Target, the phage transcriptional regulator AlpA from Hyphomicrobiales: MVTLPNLSLDLEKSRILNTAQTAEFIGVSVPHFRRLYRTGKVPKPIKIGERKYGWRAGDIVELLASRVREAI

Starting binder, a nanobody (VHH): QVQLVESGGGLVQAGGSLRLSCAASGSFSRILIEGWYRQAPGKERELVAAIVVYGDARYADSVKGRFTISRDNAKNTVYLQMNSLKPEDTAVYYCNFLINIRRGGEAVRQDYWGKGTPVTVSS

Folding the sequences together gives this model.
């Protein structure tokens, strides 16, 4: 049995999110997200251009997944 | 405001199956994690299974291969198919949703818990 690839999920995971978008994605304020970043609680951002940084949505999904693992 | 409604629990003989359902209703923008926890008498509540948004399902070692978590996005409902049940699975099962709600133009992440549905597996 073969299902079609889930292209819409793959595309969502490939999105590059800026600081505000990442904060909104995970449901925290921007100042709160900056504190998480400063204290090493979120993955390091990736460089996407000169002085431009962002987070892959898939990496943020894995951060949420690790929180679930810690609850076990 | 978000409400969770659980169903599907009950009494079943060892080796049997049950399917739990949990539907979320109310006003929210995004579900981040949907999961099932259980608590047996005298024990701590433990994670059974969870789905992270855009991610794969995760399972406690004790239920891998026997339980399957799934979701119906159109109904905002998560299911737990429990097969090959054992007396050790006897517990109150709680659904949990981690949800972004919108408050004053900002997303706010909040946990919501169901009231629990008892599952008893007799030998």
């Amino acid at each position: 049995m073969v299902t079609l690839p889930n292209l819409s999920l793959d595309l969502e995971k490939s999105r590059i999110l800026n600081t505000a978008q990442t904060a909104e994605f995970i449901g925290v304020s921007v100042p709160h997200f900056r504190r998480l970043y400063r204290t090493g609680k979120v993955p390091k951002p990736i460089k996407i251009g000169e002085r431009k940084y962002g987070w892959r949505a898939g990496d943020i999904v894995e951060l949420l997944a690790s929180r679930v693992r810690e609850a076990i | 405001q978000v409400q969770l409604v659980e169903s599907g629990g009950g009494l079943v003989q060892a080796g049997g199956s049950l399917r739990l359902s949990c539907a979320a209703s109310g006003s929210f923008s995004r579900i981040l994690i949907e999961g099932w926890y259980r608590q047996a008498p005298g024990k701590e509540r433990e994670l059974v299974a969870a789905i992270v948004v855009y991610g794969d399902a995760r399972y406690a070692d004790s239920v891998k291969g026997r339980f399957t978590i799934s979701r119906d996005n159109a109904k905002n409902t998560v299911y737990l198919q429990m097969n090959s049940l054992k007396p050790e699975d006897t517990a109150v099962y709680y659904c949990n949703f981690l949800i972004n709600i919108r408050r004053g133009g900002e997303a706010v992440r909040q946990d919501y818990w169901g009231k629990g549905t008892p599952v008893t597996v007799s030998s």

The site on AlpA combined a largely hydrophobic helical surface, including Leu9, Phe25, Ile26, Val61, Leu64, Ala65 and Val68, with acidic Glu12 and Glu24 and a loop running from Gly27 to Ser29. Both chains are numbered sequentially, without an antibody numbering scheme. All structures and outcomes here were computed, so real binding may differ.

## Variant 1: A107L

The predicted affinity class for A107L was compromised. In CDR3, the binder's Ala107 had rested against target Glu24. With leucine, no reliable binding pose emerged, suggesting little room for a bigger side chain.

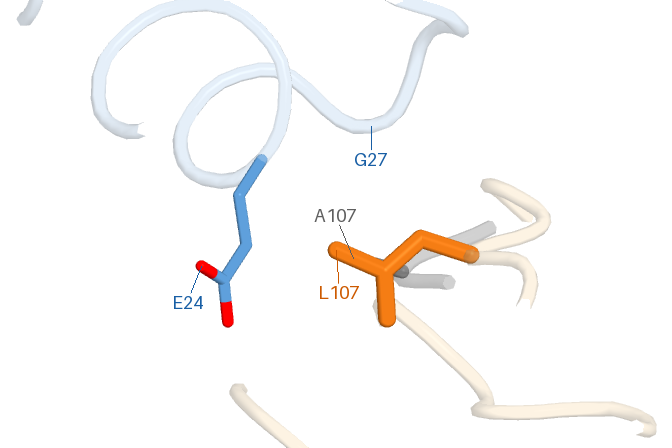
A107L near target Glu24 and Gly27, with the old side chain gray, the new one orange and target residues blue. Here and below, any dashes link polar atoms that lie close in one sampled model; a bond that most other predictions lack is treated as absent in the text.

## Variant 2: R30L

R30L, compared with the running best, was predicted to reduce affinity. The binder's Arg30, in CDR1, had lain against target Phe25, and the variant could not be placed with confidence. Arginine can offer an aromatic ring both a long aliphatic stem and a positive charge, so hydrophobicity alone may have been insufficient.

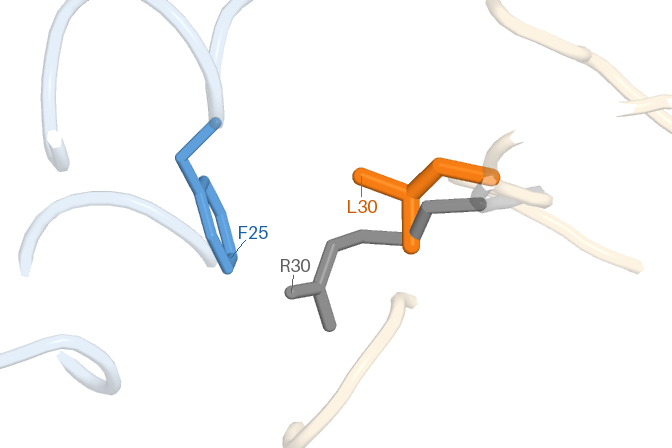
R30L beside target Phe25.

## Variant 3: R30Y/G55P/R102D

Predicted binding strength for R30Y/G55P/R102D seemed lower than for the running best. The mutations replaced the arginine on target Phe25, stiffened CDR2 near target Val61, and put an acid where binder Arg102 had formed a salt bridge with target Glu24. The pose became uncertain, and any of the three could have contributed.

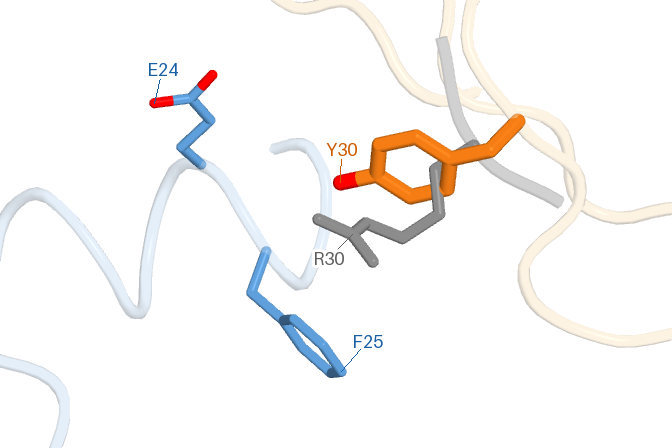
R30Y laid onto the earlier design's pose, with target Glu24 and Phe25.

## Variant 4: R30N/R109P

Once R30N/R109P was made, the binder was expected to grip more loosely than the running best. Besides changing the partner of target Phe25, this removed binder Arg109, which had hydrogen-bonded to the backbone of target Ile26 and paired backbone to backbone with Gly27. Proline lacks an amide hydrogen, which may partly explain why no dependable pose was found.

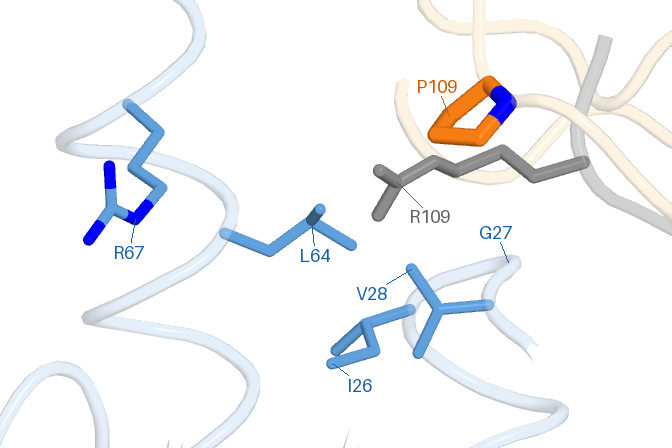
R109P with target Ile26, Gly27, Val28, Leu64 and Arg67.

## Variant 5: G55P

For G55P alone, the computed binding verdict was unfavorable. Binder Gly55 had only grazed target Val61, so lost contact hardly explained the uncertain pose. Proline may instead have distorted the CDR2 turn beside binder Tyr54.

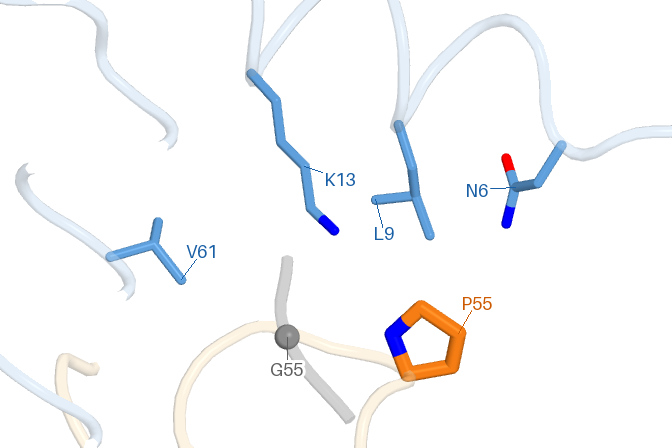
G55P laid onto the earlier design's pose, near target Leu9, Lys13 and Val61.

## Variant 6: E106R

The predicted affinity class for E106R was greatly improved. In CDR3, Glu106 had merely brushed target Ser29, whereas arginine settled against it. Elsewhere, binder Ile33 reached target Leu64, Arg58 reached Ala65, and Ala107 gained a backbone hydrogen bond to Glu24, although binder Leu47 left target Ile72. Swapping an acid for a base plausibly suited the neighborhood of Glu24. This variant became the running best.

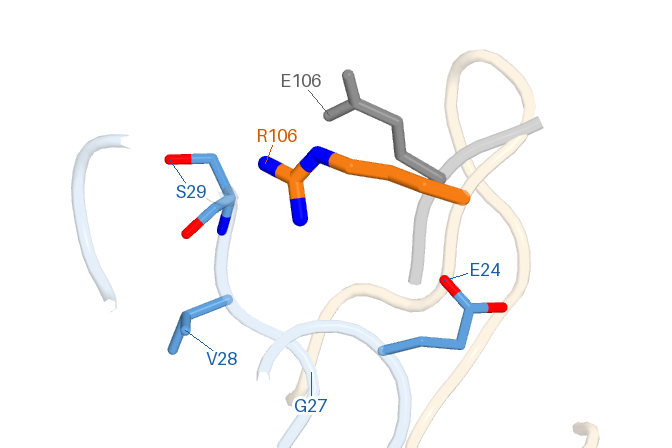
E106R with target Glu24, Gly27, Val28 and Ser29.

## Variant 7: N100G/R109V

N100G/R109V was predicted to reduce affinity sharply relative to the new running best. Binder Asn100 had hydrogen-bonded to the backbone of target Glu24 and Phe25, while Arg109 by then spanned target Ile26, Gly27 and Ile72. Shortening both CDR3 side chains left no credible pose, and their effects could not be separated.

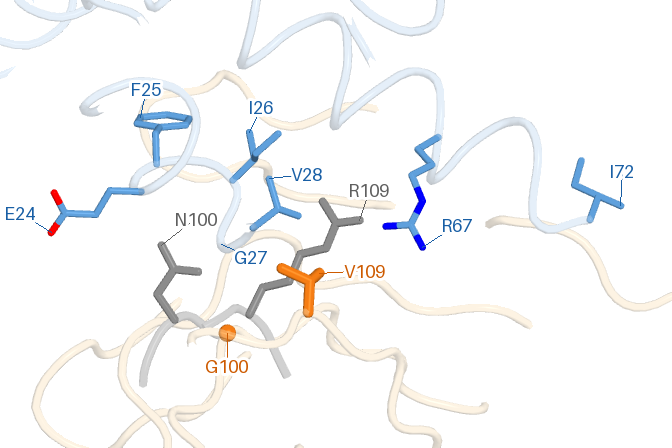
N100G/R109V with target Glu24 to Val28, Arg67 and Ile72.

## Variant 8: R106E/V108Y/R109S

Modelled binding for R106E/V108Y/R109S seemed far weaker than for the running best, and the pose was unresolved. Restoring the binder's Glu106 undid the earlier gain, probably accounting for part of the drop. Tyrosine also added bulk where Val108 had skimmed target Gly27, and serine lacked the reach of Arg109.

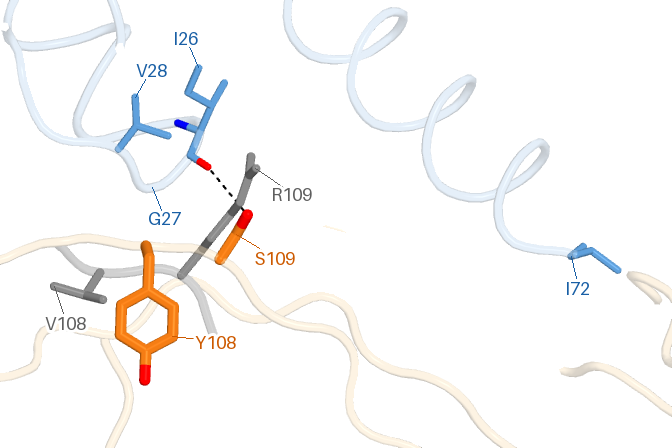
V108Y/R109S with target Ile26, Gly27, Val28 and Ile72.

## Variant 9: N100M

With N100M, the binder was expected to grip much more loosely than the running best. No trustworthy pose remained. Methionine could not reproduce the hydrogen bonds from Asn100 to the backbone of target Glu24 and Phe25, and its length may have fitted poorly there.

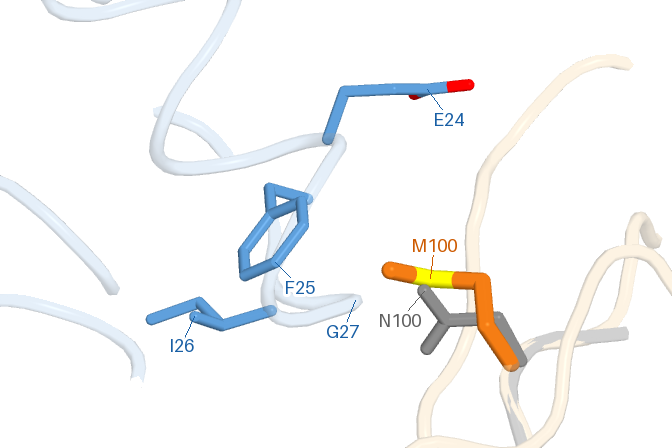
N100M laid onto the earlier design's pose, with target Glu24 to Gly27.

## Variant 10: S29D/R58N

Looking at S29D/R58N, the predicted verdict was favorable. In CDR2, Arg58 had formed a salt bridge with target Glu62 and touched Ala65; asparagine lay against Val68 instead. In CDR1, the binder's Ser29 had no steady partner, and aspartate brought a like charge near target Glu24. Binder Leu47 regained target Ile72, while Arg109 lost it and Ile33 lost target Leu64. These contacts did not readily explain the gain, but both mutations were carried forward.

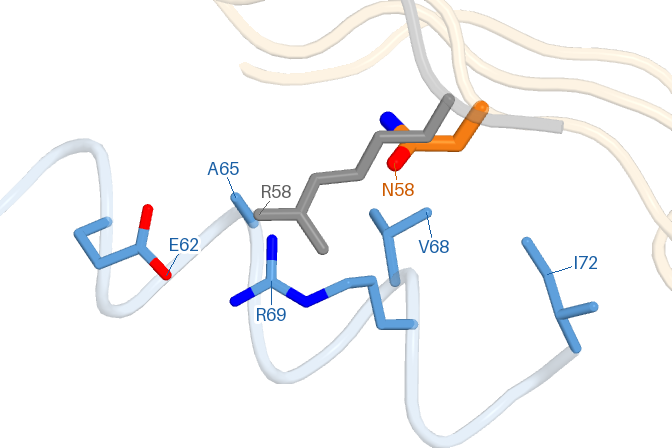
R58N with target Glu62, Ala65, Val68, Arg69 and Ile72.

## Variant 11: Y59L/A107G/R109Q

The computed affinity class for Y59L/A107G/R109Q was severely compromised. Binder position 59 stayed marginal to target Ile72. Gly107 lost the backbone hydrogen bond and close contact that alanine had made with target Glu24. Gln109 kept the backbone pairing with target Gly27 and hydrogen-bonded to the Ile26 backbone, but lacked arginine's packing against Ile26 and Val28. CDR3 appeared to have loosened at both points.

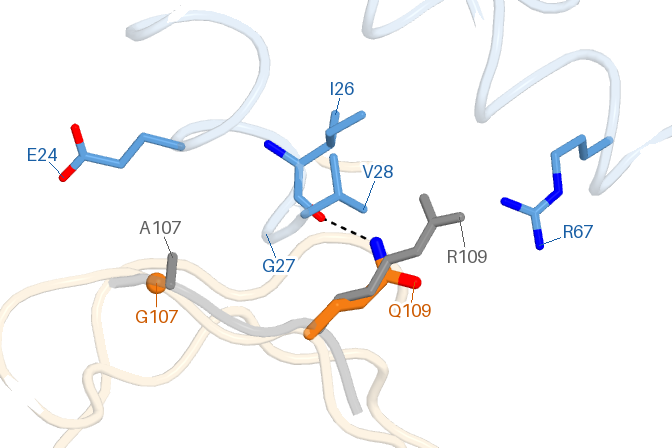
A107G/R109Q with target Glu24, Ile26, Gly27, Val28 and Arg67.

## Variant 12: L32P/V52L/Y59F

L32P/V52L/Y59F was predicted to reduce affinity heavily compared with the running best. Binder Leu32 had nestled against target Ile26 and Leu64, and Val52 against Leu64, Ala65 and Val68, while Tyr59 was peripheral. Reshaping this hydrophobic center was a plausible reason why the variant found no convincing pose.

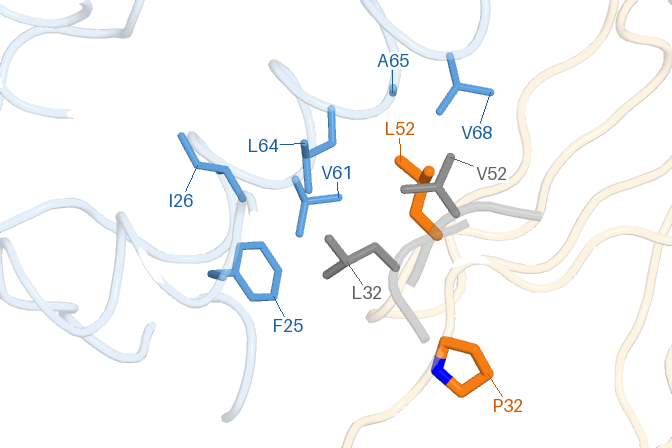
L32P/V52L with target Phe25, Ile26, Val61, Leu64, Ala65 and Val68.

## Variant 13: Y54E/R102A/V108Y

Predicted binding for Y54E/R102A/V108Y seemed much weaker than for the running best, with no settled pose. Binder Tyr54 had sat among target Leu9, Glu12, Lys13, Phe25 and Val61, hydrogen-bonding to Glu12. Glutamate would put a charge in that partly oily pocket, beside another acid. The variant also removed the salt bridge to target Glu24 and enlarged binder position 108, so the cause remained ambiguous.

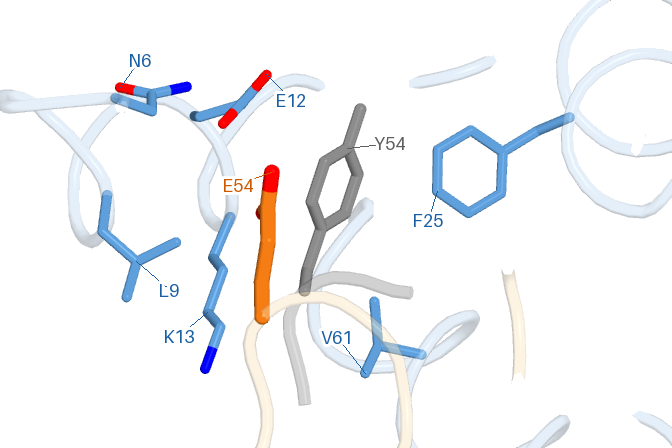
Y54E with target Leu9, Glu12, Lys13, Phe25 and Val61.

## Variant 14: A107G/R109Q

Once A107G/R109Q was made, the modelled grip was far looser than that of the running best. Binder Gly107 again let go of target Glu24, only grazing Gly27 and Val28, and Gln109 behaved as before. The earlier drop therefore did not require Y59L.

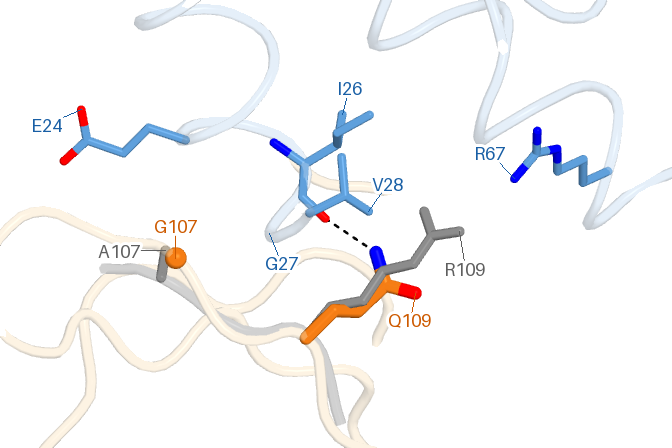
A107G/R109Q beside target Glu24, Ile26, Gly27, Val28 and Arg67.

## Variant 15: Y54P

For Y54P, the predicted verdict was strongly unfavorable. Proline removed the ring that had filled the pocket between target Leu9, Phe25 and Val61, along with the hydrogen bond to Glu12. The binder could no longer be placed reliably, consistent with Tyr54 being an anchor, although backbone strain may have contributed.

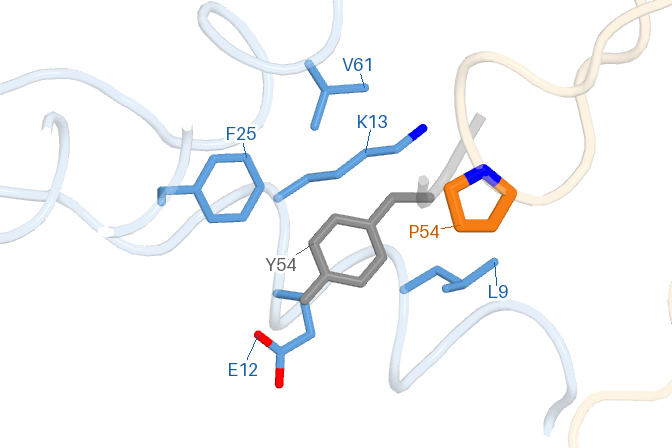
Y54P laid onto the earlier design's pose, with target Leu9, Glu12, Lys13, Phe25 and Val61.

## Variant 16: L32F/R102K

The predicted affinity class for L32F/R102K was badly compromised, and the pose was in doubt. Phenylalanine may have crowded target Ile26 and Leu64, where binder Leu32 had fitted. Lysine kept the charge of Arg102 but may have lacked the reach or geometry for target Glu24. Neither mutation was tested alone.

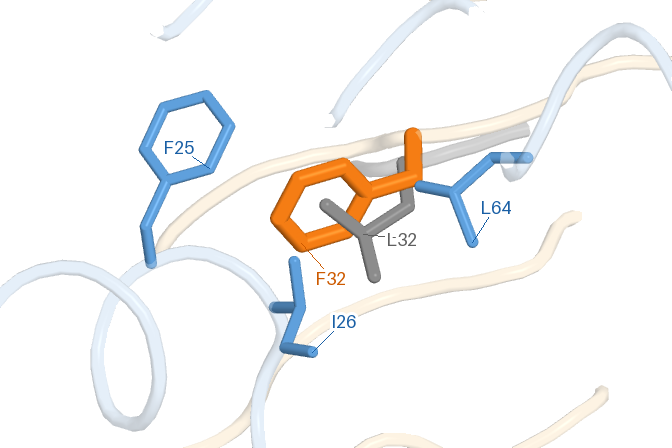
L32F with target Phe25, Ile26 and Leu64.

## Variant 17: Y59L/N100V/A107G

Y59L/N100V/A107G, compared with the running best, was predicted to enhance affinity. Binder Val100 gave up asparagine's hydrogen bonds and sat against target Gly27, while binder Arg30 took over bonding to the backbone of target Glu24 and Phe25. This time Gly107 kept its backbone hydrogen bond to Glu24, and Leu59 stayed at the fringe of target Ile72. Compact valine may have allowed a rearrangement that methionine did not. All three mutations entered the running best.

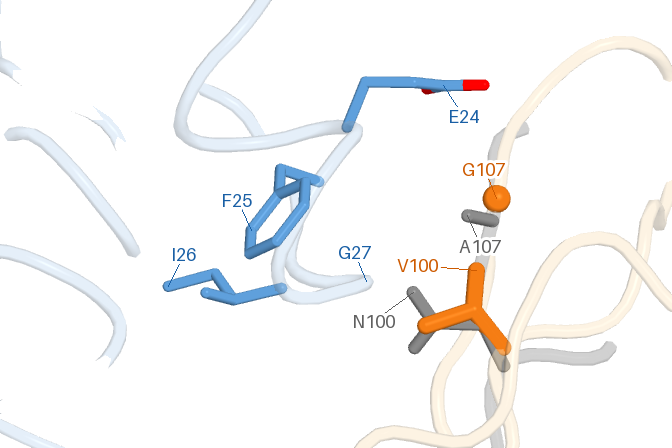
N100V/A107G with target Glu24, Phe25, Ile26 and Gly27.

## Variant 18: R109Q

Predicted binding strength for R109Q seemed level with the running best, which was retained. Glutamine preserved the backbone pairing with target Gly27. It traded packing against Ile26 and Val28 for a hydrogen bond to the Ile26 backbone and removed a like charge near target Arg67, changes that may have cancelled out. This sequence differed from variant 11 only by N100V, suggesting that valine made the Gly107 and Gln109 combination tolerable.

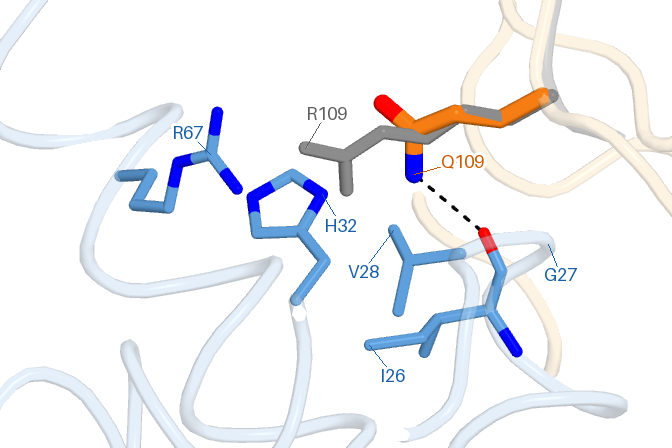
R109Q with target Ile26, Gly27, Val28, His32 and Arg67.

## Variant 19: Y54F/R106K

With Y54F/R106K, the binder was expected to grip more loosely than the running best. Phe54 stayed in the pocket and also touched target Ala57 and Gly58, but lost the hydrogen bonds to Glu12 and Lys13. Lys106 only brushed target Glu24, whereas arginine had lain against Ser29 and bonded to the Val28 backbone. New contacts from binder Ile33 to target Leu64 and binder Val53 to target Val61 apparently did not compensate.

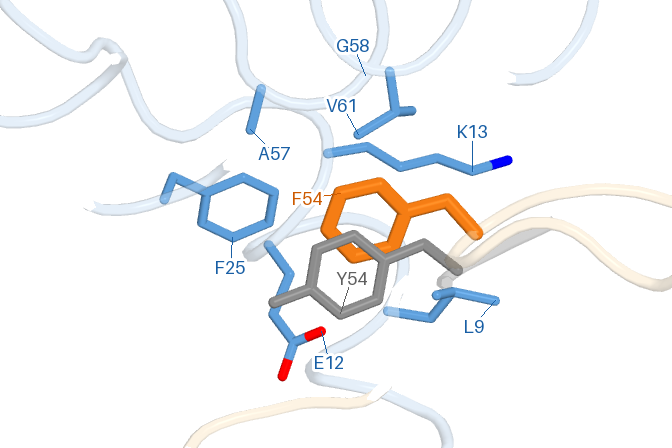
Y54F with target Leu9, Glu12, Lys13, Phe25, Ala57, Gly58 and Val61.

## What the predictions favored

The best design overall was variant 17: QVQLVESGGGLVQAGGSLRLSCAASGSFDRILIEGWYRQAPGKERELVAAIVVYGDANLADSVKGRFTISRDNAKNTVYLQMNSLKPEDTAVYYCNFLIVIRRGGRGVRQDYWGKGTPVTVSS

It carried S29D/R58N/Y59L/N100V/E106R/A107G, had a confidently modelled interface, and was predicted to bind far better than the starting nanobody.

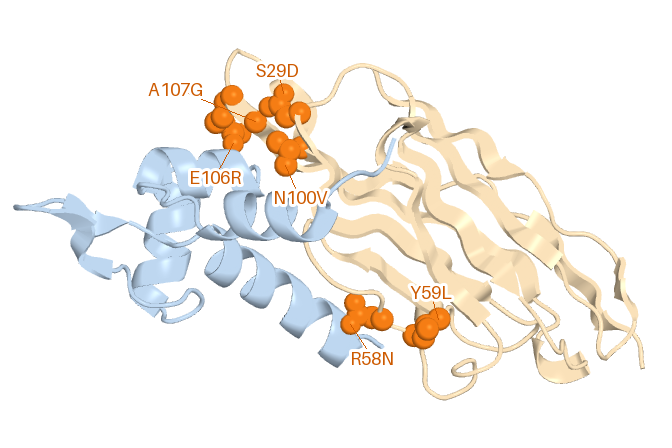
The whole final complex, with the target pale blue, the binder pale orange and side chains that differ from the start as orange spheres.

On the target's helical surface, the predictions favored aliphatic side chains at binder positions 32, 33, 47 and 52, covering target Ile26, Leu64, Ala65, Val68 and Ile72. They favored tyrosine at 54, with its ring in the pocket and its hydroxyl available to target Glu12.

Around target Glu24 and the adjoining loop, they favored arginines at binder positions 30, 102 and 106, which supplied backbone hydrogen bonds, a salt bridge and packing. The clearest single gain came from replacing the acid at 106 with arginine. Compact residues suited 100 and 107, with glycine at 107 succeeding only alongside Val100. Position 109 paired with the backbone of target Gly27 and, in that setting, accepted arginine or glutamine.

The predictions argued against proline at binder positions 54 and 55, leucine at 30 or 107, and methionine at 100. Reshaping 32 or 52, substituting lysine for the CDR3 arginines at 102 and 106, and placing acids at 54 or 102 also looked risky, though these changes were tested only in combination.